The starting design was a nanobody set against a glutaredoxin from Bacillaceae, meeting it with all three CDR loops and one face of its framework.

The target sequence: MTEKSWVLLEDNQFILYSRARCPLCDEAKVILEEVKRESGIGYKEIDIHSDDVLLEKFALMIPVIEWKEEIVQYGKADKSALNGLLQK

The starting nanobody: QVQLQESGGGLVQPGGSLRLSCAASGFNIEDEYMYWVRQAPEKGLEWVSTIQGEEATTYYKESVKGRFTVSRDNAKNTLYLQMNSLKPEDAAQYYCATYLVDYDGDMTFYRGQGTQVTVSS

Co-folded model of the target and the binder:
Amino acid sequence: MTEKSWVLLEDNQFILYSRARCPLCDEAKVILEEVKRESGIGYKEIDIHSDDVLLEKFALMIPVIEWKEEIVQYGKADKSALNGLLQK
Amino acid sequence: QVQLQESGGGLVQPGGSLRLSCAASGFNIEDEYMYWVRQAPEKGLEWVSTIQGEEATTYYKESVKGRFTVSRDNAKNTLYLQMNSLKPEDAAQYYCATYLVDYDGDMTFYRGQGTQVTVSS
Repeated sequence: MTEKSWVLLEDNQFILYSRARCPLCDEAKVILEEVKRESGIGYKEIDIHSDDVLLEKFALMIPVIEWKEEIVQYGKADKSALNGLLQK
Repeated sequence: QVQLQESGGGLVQPGGSLRLSCAASGFNIEDEYMYWVRQAPEKGLEWVSTIQGEEATTYYKESVKGRFTVSRDNAKNTLYLQMNSLKPEDAAQYYCATYLVDYDGDMTFYRGQGTQVTVSS
């Protein structure tokens, strides 16, 4: 089993860092649900208030979308850009 | 129309205390996540503390836990930061801040002009 195969199983989803009462976070979730419906690639949502490290990193950037351990979008979600990441 | 105005900064010795205030207008601070952030020279904005919700739930950056206390007076629409046991690394321009939703549904980041905290012997 190669190192990449099991990493891909664990990284085969977006991560959305968010908080409650965040309209841009709600919009990002709508976009990620559309991407999931169209591509089968899902996402995991993490509330930044669940971990002080996440607050220190992202409190001033939310919503934050991570793909394959890299931040790919923050603030506003862009469906076309997310779909572009999946075509690679 | 939205305004945030910080005050209470100054020069203190290490180990000293300051109480910062932030007067808000144009929105109700009880309805929002309210932040204290700071900026030292040559650094970006750094999150310090948050208060939110009807229960006034608070959160703190690890390096200030036990030394700083965020609070608010909703009737005065004013946010506070009590800073105790100040260290040289706490020296920064301090801002209160929030994200507010405009009529287009976008969130805009608002902060005041800031108040300077200087810690030196």

All structures and binding effects here were inferred by computation rather than observed in experiments. Residues are numbered sequentially along each chain, not by an antibody scheme.

The binder's Tyr33 lay against target residues Arg19 to Arg21, while Val101 and Met107 in CDR3 covered the target's Cys22 to Leu24. Binder residues Val37, Tyr99 and Phe109 gathered around target Leu60, and framework Trp47 lay across target Leu55, Glu56 and Ala59. The binder's Lys61, Lys65 and Asp106 formed salt bridges with target Glu56, Asp52 and Lys76, respectively.

## Design 1: position 32

We began with p.Glu32Asp, which shortened a CDR1 glutamate that had no steady contact with the target. According to the structural model, the change decreased binding. The variant could not be placed reliably on the target, and the original contacts did not explain the loss.

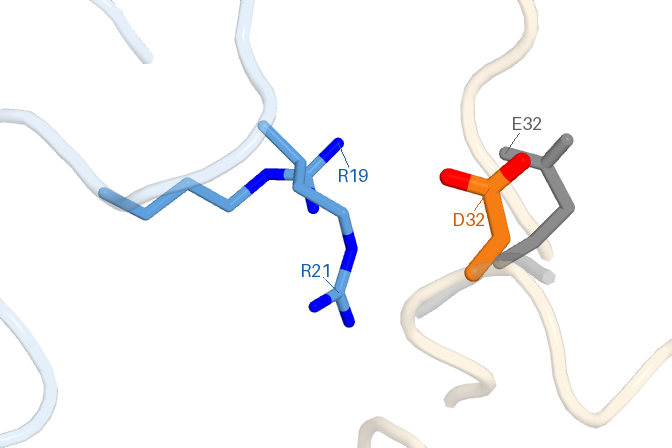
The change p.Glu32Asp, with the old side chain in gray, the new one in orange, and target Arg19 and Arg21 in blue. Throughout, dashed lines are the polar contacts of just the one model drawn; the text goes by what most predictions agree on, which may be fewer bonds.

## Design 2: position 106

The change p.Asp106Glu lengthened the CDR3 aspartate that paired with target Lys76. Against the starting design, predicted affinity was about the same, and the change was not kept. Glutamate made the same salt bridge, suggesting that the flexible lysine could accommodate either length of acid.

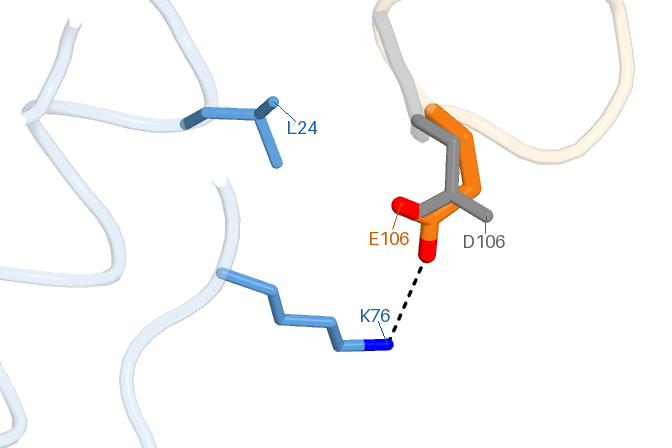
The change p.Asp106Glu, with target Leu24 and Lys76.

## Design 3: positions 33 and 101

Next came p.Tyr33Arg with p.Val101Thr. The CDR1 tyrosine had rested against target Arg19, Ala20, Arg21 and His49, hydrogen bonding to the Ala20 backbone, while the CDR3 valine had touched target Pro23. The pair was predicted to lower affinity, and no dependable binding geometry emerged. Arginine brought positive charge toward two target arginines, and threonine made a nonpolar contact more polar, so either could have hurt.

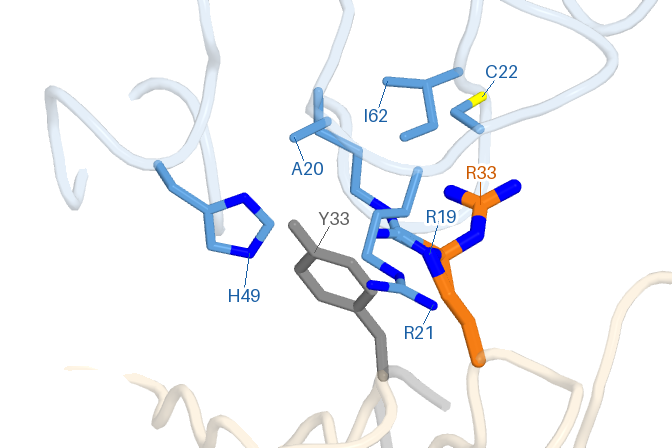
The change p.Tyr33Arg, with target residues including Arg19, Ala20, Arg21 and His49.

## Design 4: position 59

In CDR2, p.Tyr59Ile replaced a ring that leaned on target His49 and Leu55. The variant behaved in the model as a weaker binder than the starting design. Its placement was uncertain, but a branched aliphatic side chain may have been a poor substitute for a flat ring against the histidine.

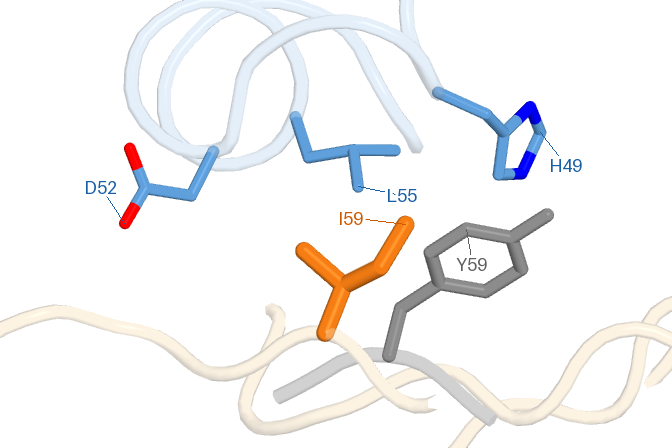
The change p.Tyr59Ile, with target His49, Asp52 and Leu55.

## Design 5: position 31

The change p.Asp31Tyr put a ring in place of a CDR1 aspartate that only grazed target Arg21. After this change, the binder was expected to lose affinity relative to the starting design. The new contacts could not be established, though removing a negative charge near the target's arginines may have contributed.

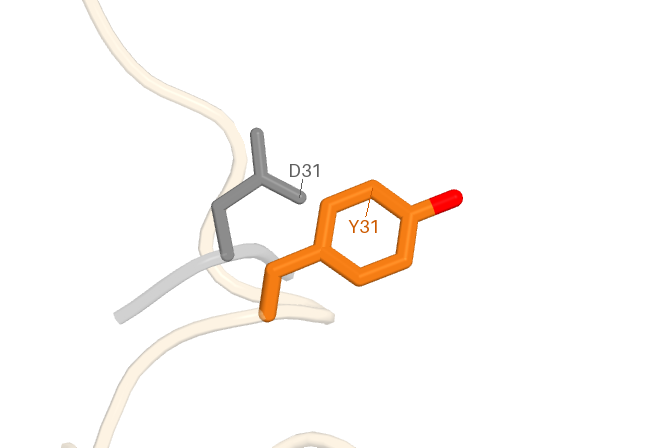
The change p.Asp31Tyr, with no target residue close enough to be drawn.

## Design 6: position 33

Here p.Tyr33Arg came alone, replacing the tyrosine that lay against target Arg19 to Arg21 and His49. Compared with the starting design, predicted binding was worse, and the model found no convincing pose. Arginine was therefore harmful even without the change at binder position 101, plausibly through charge repulsion and loss of the ring.

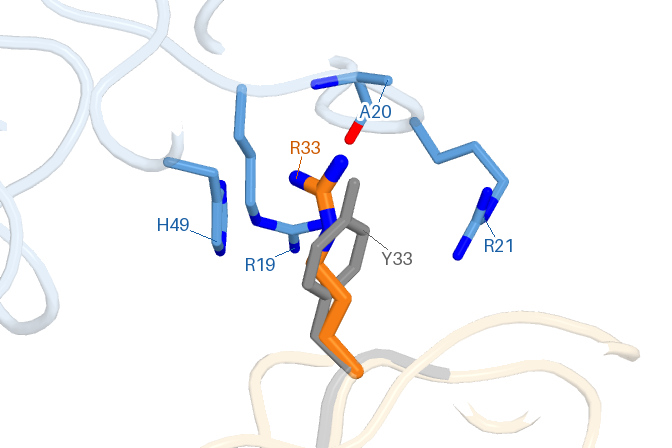
The p.Tyr33Arg variant laid onto the earlier design's pose, with target Arg19, Ala20, Arg21 and His49.

## Design 7: positions 33 and 106

This design combined p.Tyr33Trp, enlarging the ring beside the target's arginines, with p.Asp106Leu, replacing the acid paired with target Lys76. According to the structural model, the two changes decreased binding. The complex was too uncertain to read. Leucine could not have kept the salt bridge and tryptophan may have fitted poorly, but this design did not separate their effects.

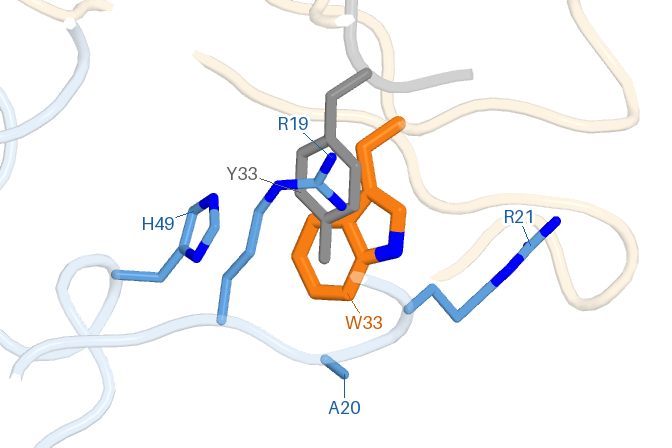
The change p.Tyr33Trp, with target Arg19, Ala20, Arg21 and His49.

## Design 8: position 55

The change p.Glu55Arg reversed the charge of a CDR2 residue with no lasting target contact. Assessed against the target, the variant showed essentially no change in predicted affinity and was not carried forward. Arginine found no steady partner either, which probably explained the tolerance.

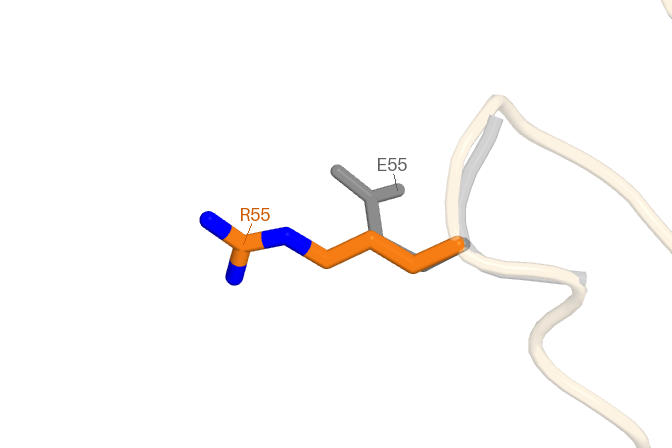
The change p.Glu55Arg, with no target residue near enough to be drawn.

## Design 9: position 99

In CDR3, p.Tyr99Thr replaced a tyrosine that pressed against target Leu60 and hydrogen bonded to its backbone. The prediction classed this variant as affinity-lowering, and gave no trustworthy pose. Threonine also carries a hydroxyl, but was probably too short to reach that backbone or cover the leucine.

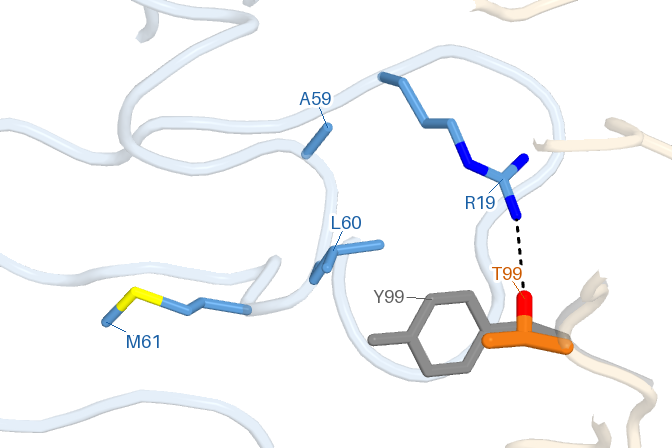
The change p.Tyr99Thr, with target Arg19, Ala59, Leu60 and Met61.

## Design 10: positions 99 and 107

The changes p.Tyr99Ile and p.Met107Tyr altered two CDR3 contacts, the tyrosine's with target Leu60 and the methionine's with target Cys22, Pro23 and Leu24. In the model, the variant behaved as a compromised binder, with no settled position on the target. Isoleucine lacked the hydrogen-bonding hydroxyl, and a rigid ring may have fitted less well than methionine, but neither change was tested alone.

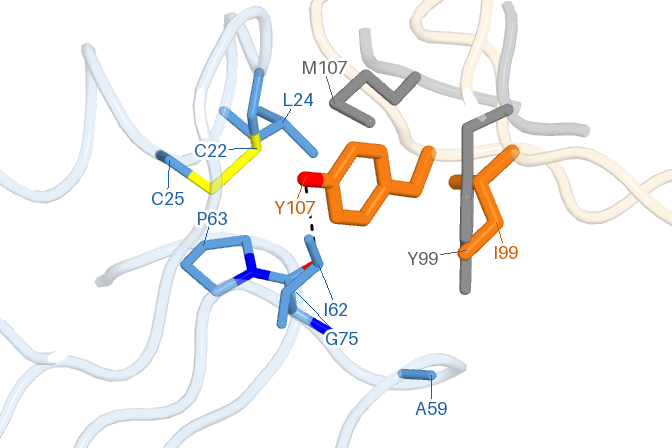
The changes p.Tyr99Ile and p.Met107Tyr, with target residues including Cys22, Leu24, Ala59 and Ile62.

## Design 11: positions 35 and 52

Next, p.Tyr35Phe came with p.Gln52Val. The CDR1 tyrosine had brushed target Arg19 and Ala59, and the CDR2 glutamine had hydrogen bonded to target Arg21. After both changes, predicted affinity was roughly level with the starting design, which remained the best design so far.

Valine made no steady contact. Binder residues Phe35 and Trp47 now met target Leu60, while the binder's Phe109 lost it, so gains and losses may have cancelled.

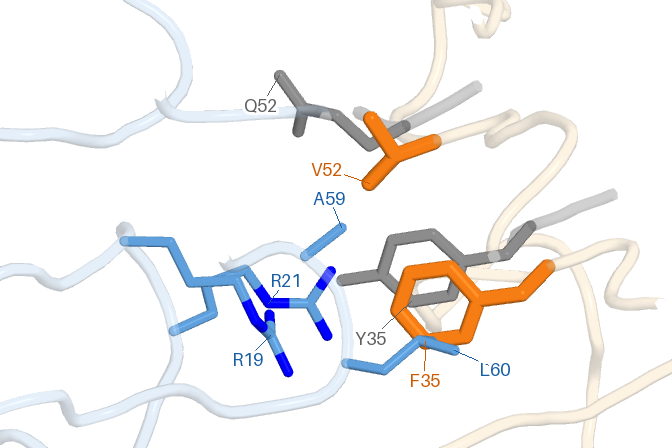
The changes p.Tyr35Phe and p.Gln52Val, with target Arg19, Arg21, Ala59 and Leu60.

## Design 12: positions 59 and 99

The pair p.Tyr59Val and p.Tyr99Val replaced one ring touching target His49 and Leu55 and another touching target Leu60. Set beside the starting design, computed binding came out worse. No reliable complex was obtained, but the result echoed the earlier losses with branched side chains at each position, and valine was probably too small to replace either ring.

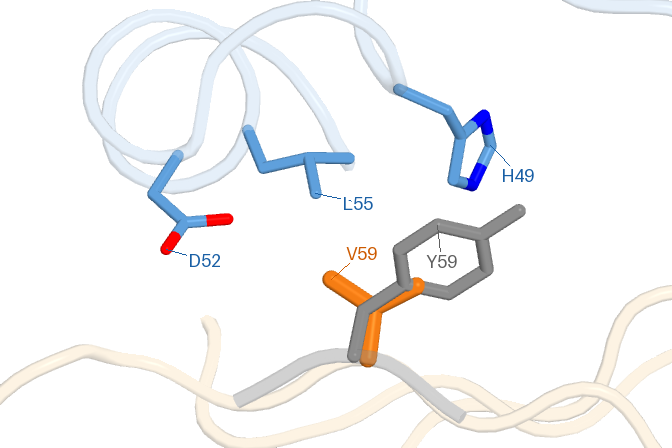
The change p.Tyr59Val, with target His49, Asp52 and Leu55.

## Design 13: position 33

With p.Tyr33Gln, a neutral amide replaced the ring that contacted target Arg19 to Arg21 and His49. The structural model indicated decreased binding and left the pose unresolved. Since glutamine is uncharged, repulsion alone could not account for this position's sensitivity, and the ring itself seemed to matter.

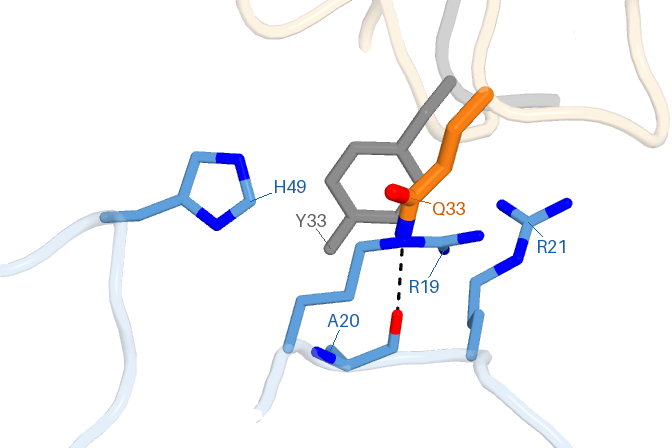
The change p.Tyr33Gln, with target Arg19, Ala20, Arg21 and His49.

## Design 14: position 33

Then p.Tyr33Trp was tried alone, replacing the same tyrosine and its hydrogen bond to the target's Ala20 backbone. Evaluated against the target, it gave a predicted loss in affinity, with no clear placement. An aromatic side chain was apparently not enough. The losses with arginine, glutamine and tryptophan together suggested a need for tyrosine's particular shape and hydroxyl position.

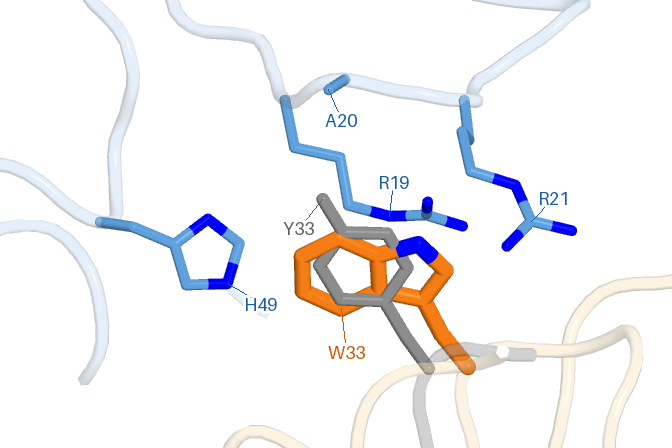
The change p.Tyr33Trp, beside target Arg19, Ala20, Arg21 and His49.

## Design 15: positions 57 and 59

In CDR2, p.Thr57Pro came with p.Tyr59His. The threonine had no steady target contact, while the tyrosine leaned on target His49 and Leu55. The pair was predicted to be strongly affinity-enhancing, and this became the best design so far.

Histidine kept both contacts and added a hydrogen bond to target Asp52. Elsewhere, target Arg21 gained a backbone hydrogen bond from binder Asp31 and a salt bridge with binder Glu32, and binder Lys65 settled against target Asp52. The binder's Glu62 no longer sat near the like charge of target Asp52, though it lost its backbone hydrogen bond to target Glu56. Binder Tyr99 also lost its packing against target Leu60.

A smaller, polar ring may have suited this partly acidic patch, while proline, with no steady contact of its own, may have stiffened the loop. Neither change could be credited alone, and both were carried forward.

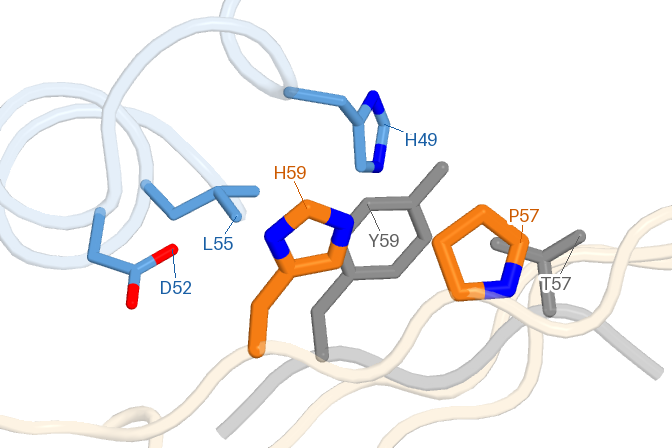
The changes p.Thr57Pro and p.Tyr59His, with target His49, Asp52 and Leu55.

## Design 16: position 109

On that background, p.Phe109Asn replaced a CDR3 ring resting on target Leu60. The variant behaved in the model as a far weaker binder than the best design so far. Asparagine only skimmed the leucine, and binder Lys65 lost its packing against target Asp52. A small polar amide was probably poor cover for a hydrophobic side chain.

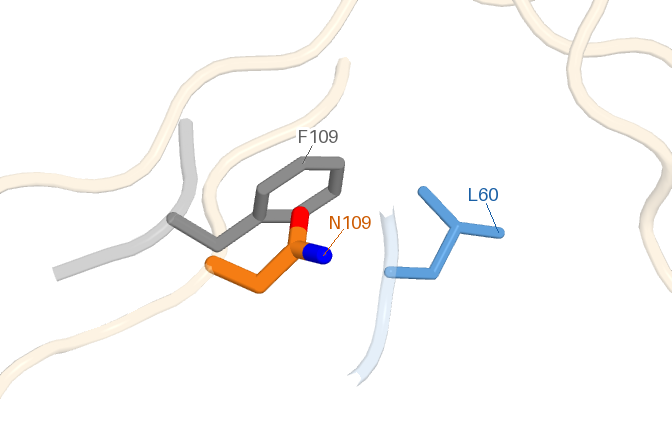
The change p.Phe109Asn, with target Leu60.

## Design 17: position 32

The change p.Glu32Asp was applied to design 15, in which the glutamate formed a salt bridge with target Arg21. After this change, the binder was expected to show a large gain in affinity, and it became the best design so far.

Aspartate gave up that bridge and only lightly touched target Arg19. Meanwhile, binder Tyr99 gained a hydrogen bond to the backbone of target Met61, and the salt bridge from binder Asp106 to target Lys76, seen at the start, appeared again. The shorter acid may have let the whole binder sit better, although its own contacts did not explain the gain. The same change had lowered predicted binding in design 1, so its effect depended on the CDR2 background.

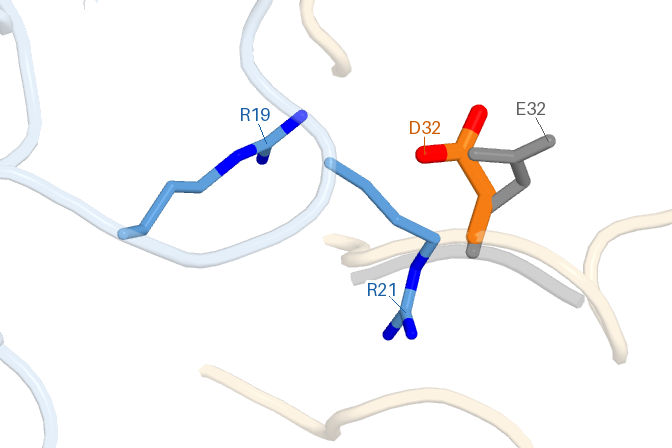
The change p.Glu32Asp, with target Arg19 and Arg21.

## Design 18: position 107

With that aspartate retained, p.Met107Ile replaced the CDR3 methionine lying across target Cys22, Pro23 and Leu24. Compared with the best design so far, predicted binding was far worse, and no credible pose emerged. Isoleucine is also hydrophobic, so methionine's length and unbranched flexibility were probably what suited this surface.

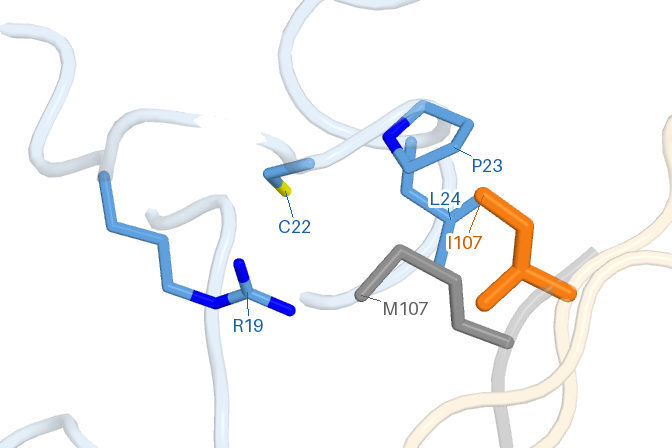
The change p.Met107Ile, with target Arg19, Cys22, Pro23 and Leu24.

## What the predictions favored

The best design overall was design 17, which carried p.Glu32Asp, p.Thr57Pro and p.Tyr59His. It had a confidently modelled interface and was predicted to bind far better than the starting design.

Its sequence: QVQLQESGGGLVQPGGSLRLSCAASGFNIEDDYMYWVRQAPEKGLEWVSTIQGEEAPTHYKESVKGRFTVSRDNAKNTLYLQMNSLKPEDAAQYYCATYLVDYDGDMTFYRGQGTQVTVSS

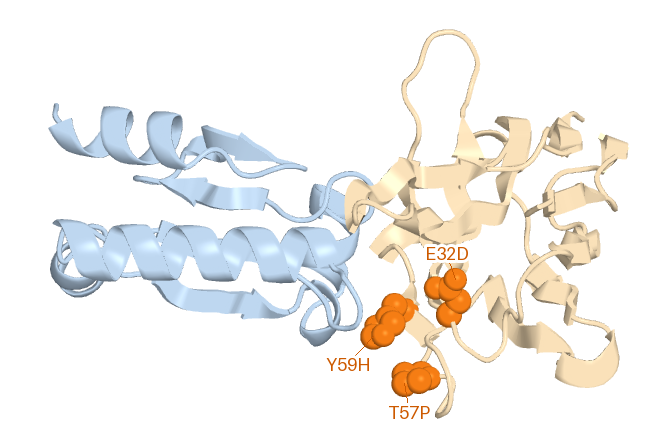
The whole final complex, with the target in pale blue, the binder in pale orange, and the side chains that differ from the start as orange spheres.

The predictions favored hydrophobic cover for target Leu60, supplied in the end by binder Val37, Leu45, Tyr99 and Phe109, with Trp47 on the neighboring helix. They favored tyrosine at binder position 99, where it hydrogen bonded to the target backbone from Ala59 to Ile62, and at position 33, against target Arg19, Arg21 and His49. At binder position 107, they preferred a flexible methionine over the target's Cys22 to Leu24.

Around this core, the best design kept complementary charges, with binder Lys61, Lys65 and Asp106 facing target Glu56, Asp52 and Lys76. The predictions favored binder His59, a ring able to hydrogen bond to target Asp52, together with Pro57, and favored binder Asp32 only once that pair was present. They tolerated a longer acid at binder position 106 and a charge reversal at 55. They argued against tyrosine at 31, against arginine, glutamine or tryptophan at 33, against a small polar residue at 109, and against short, branched side chains at 59, 99 and 107.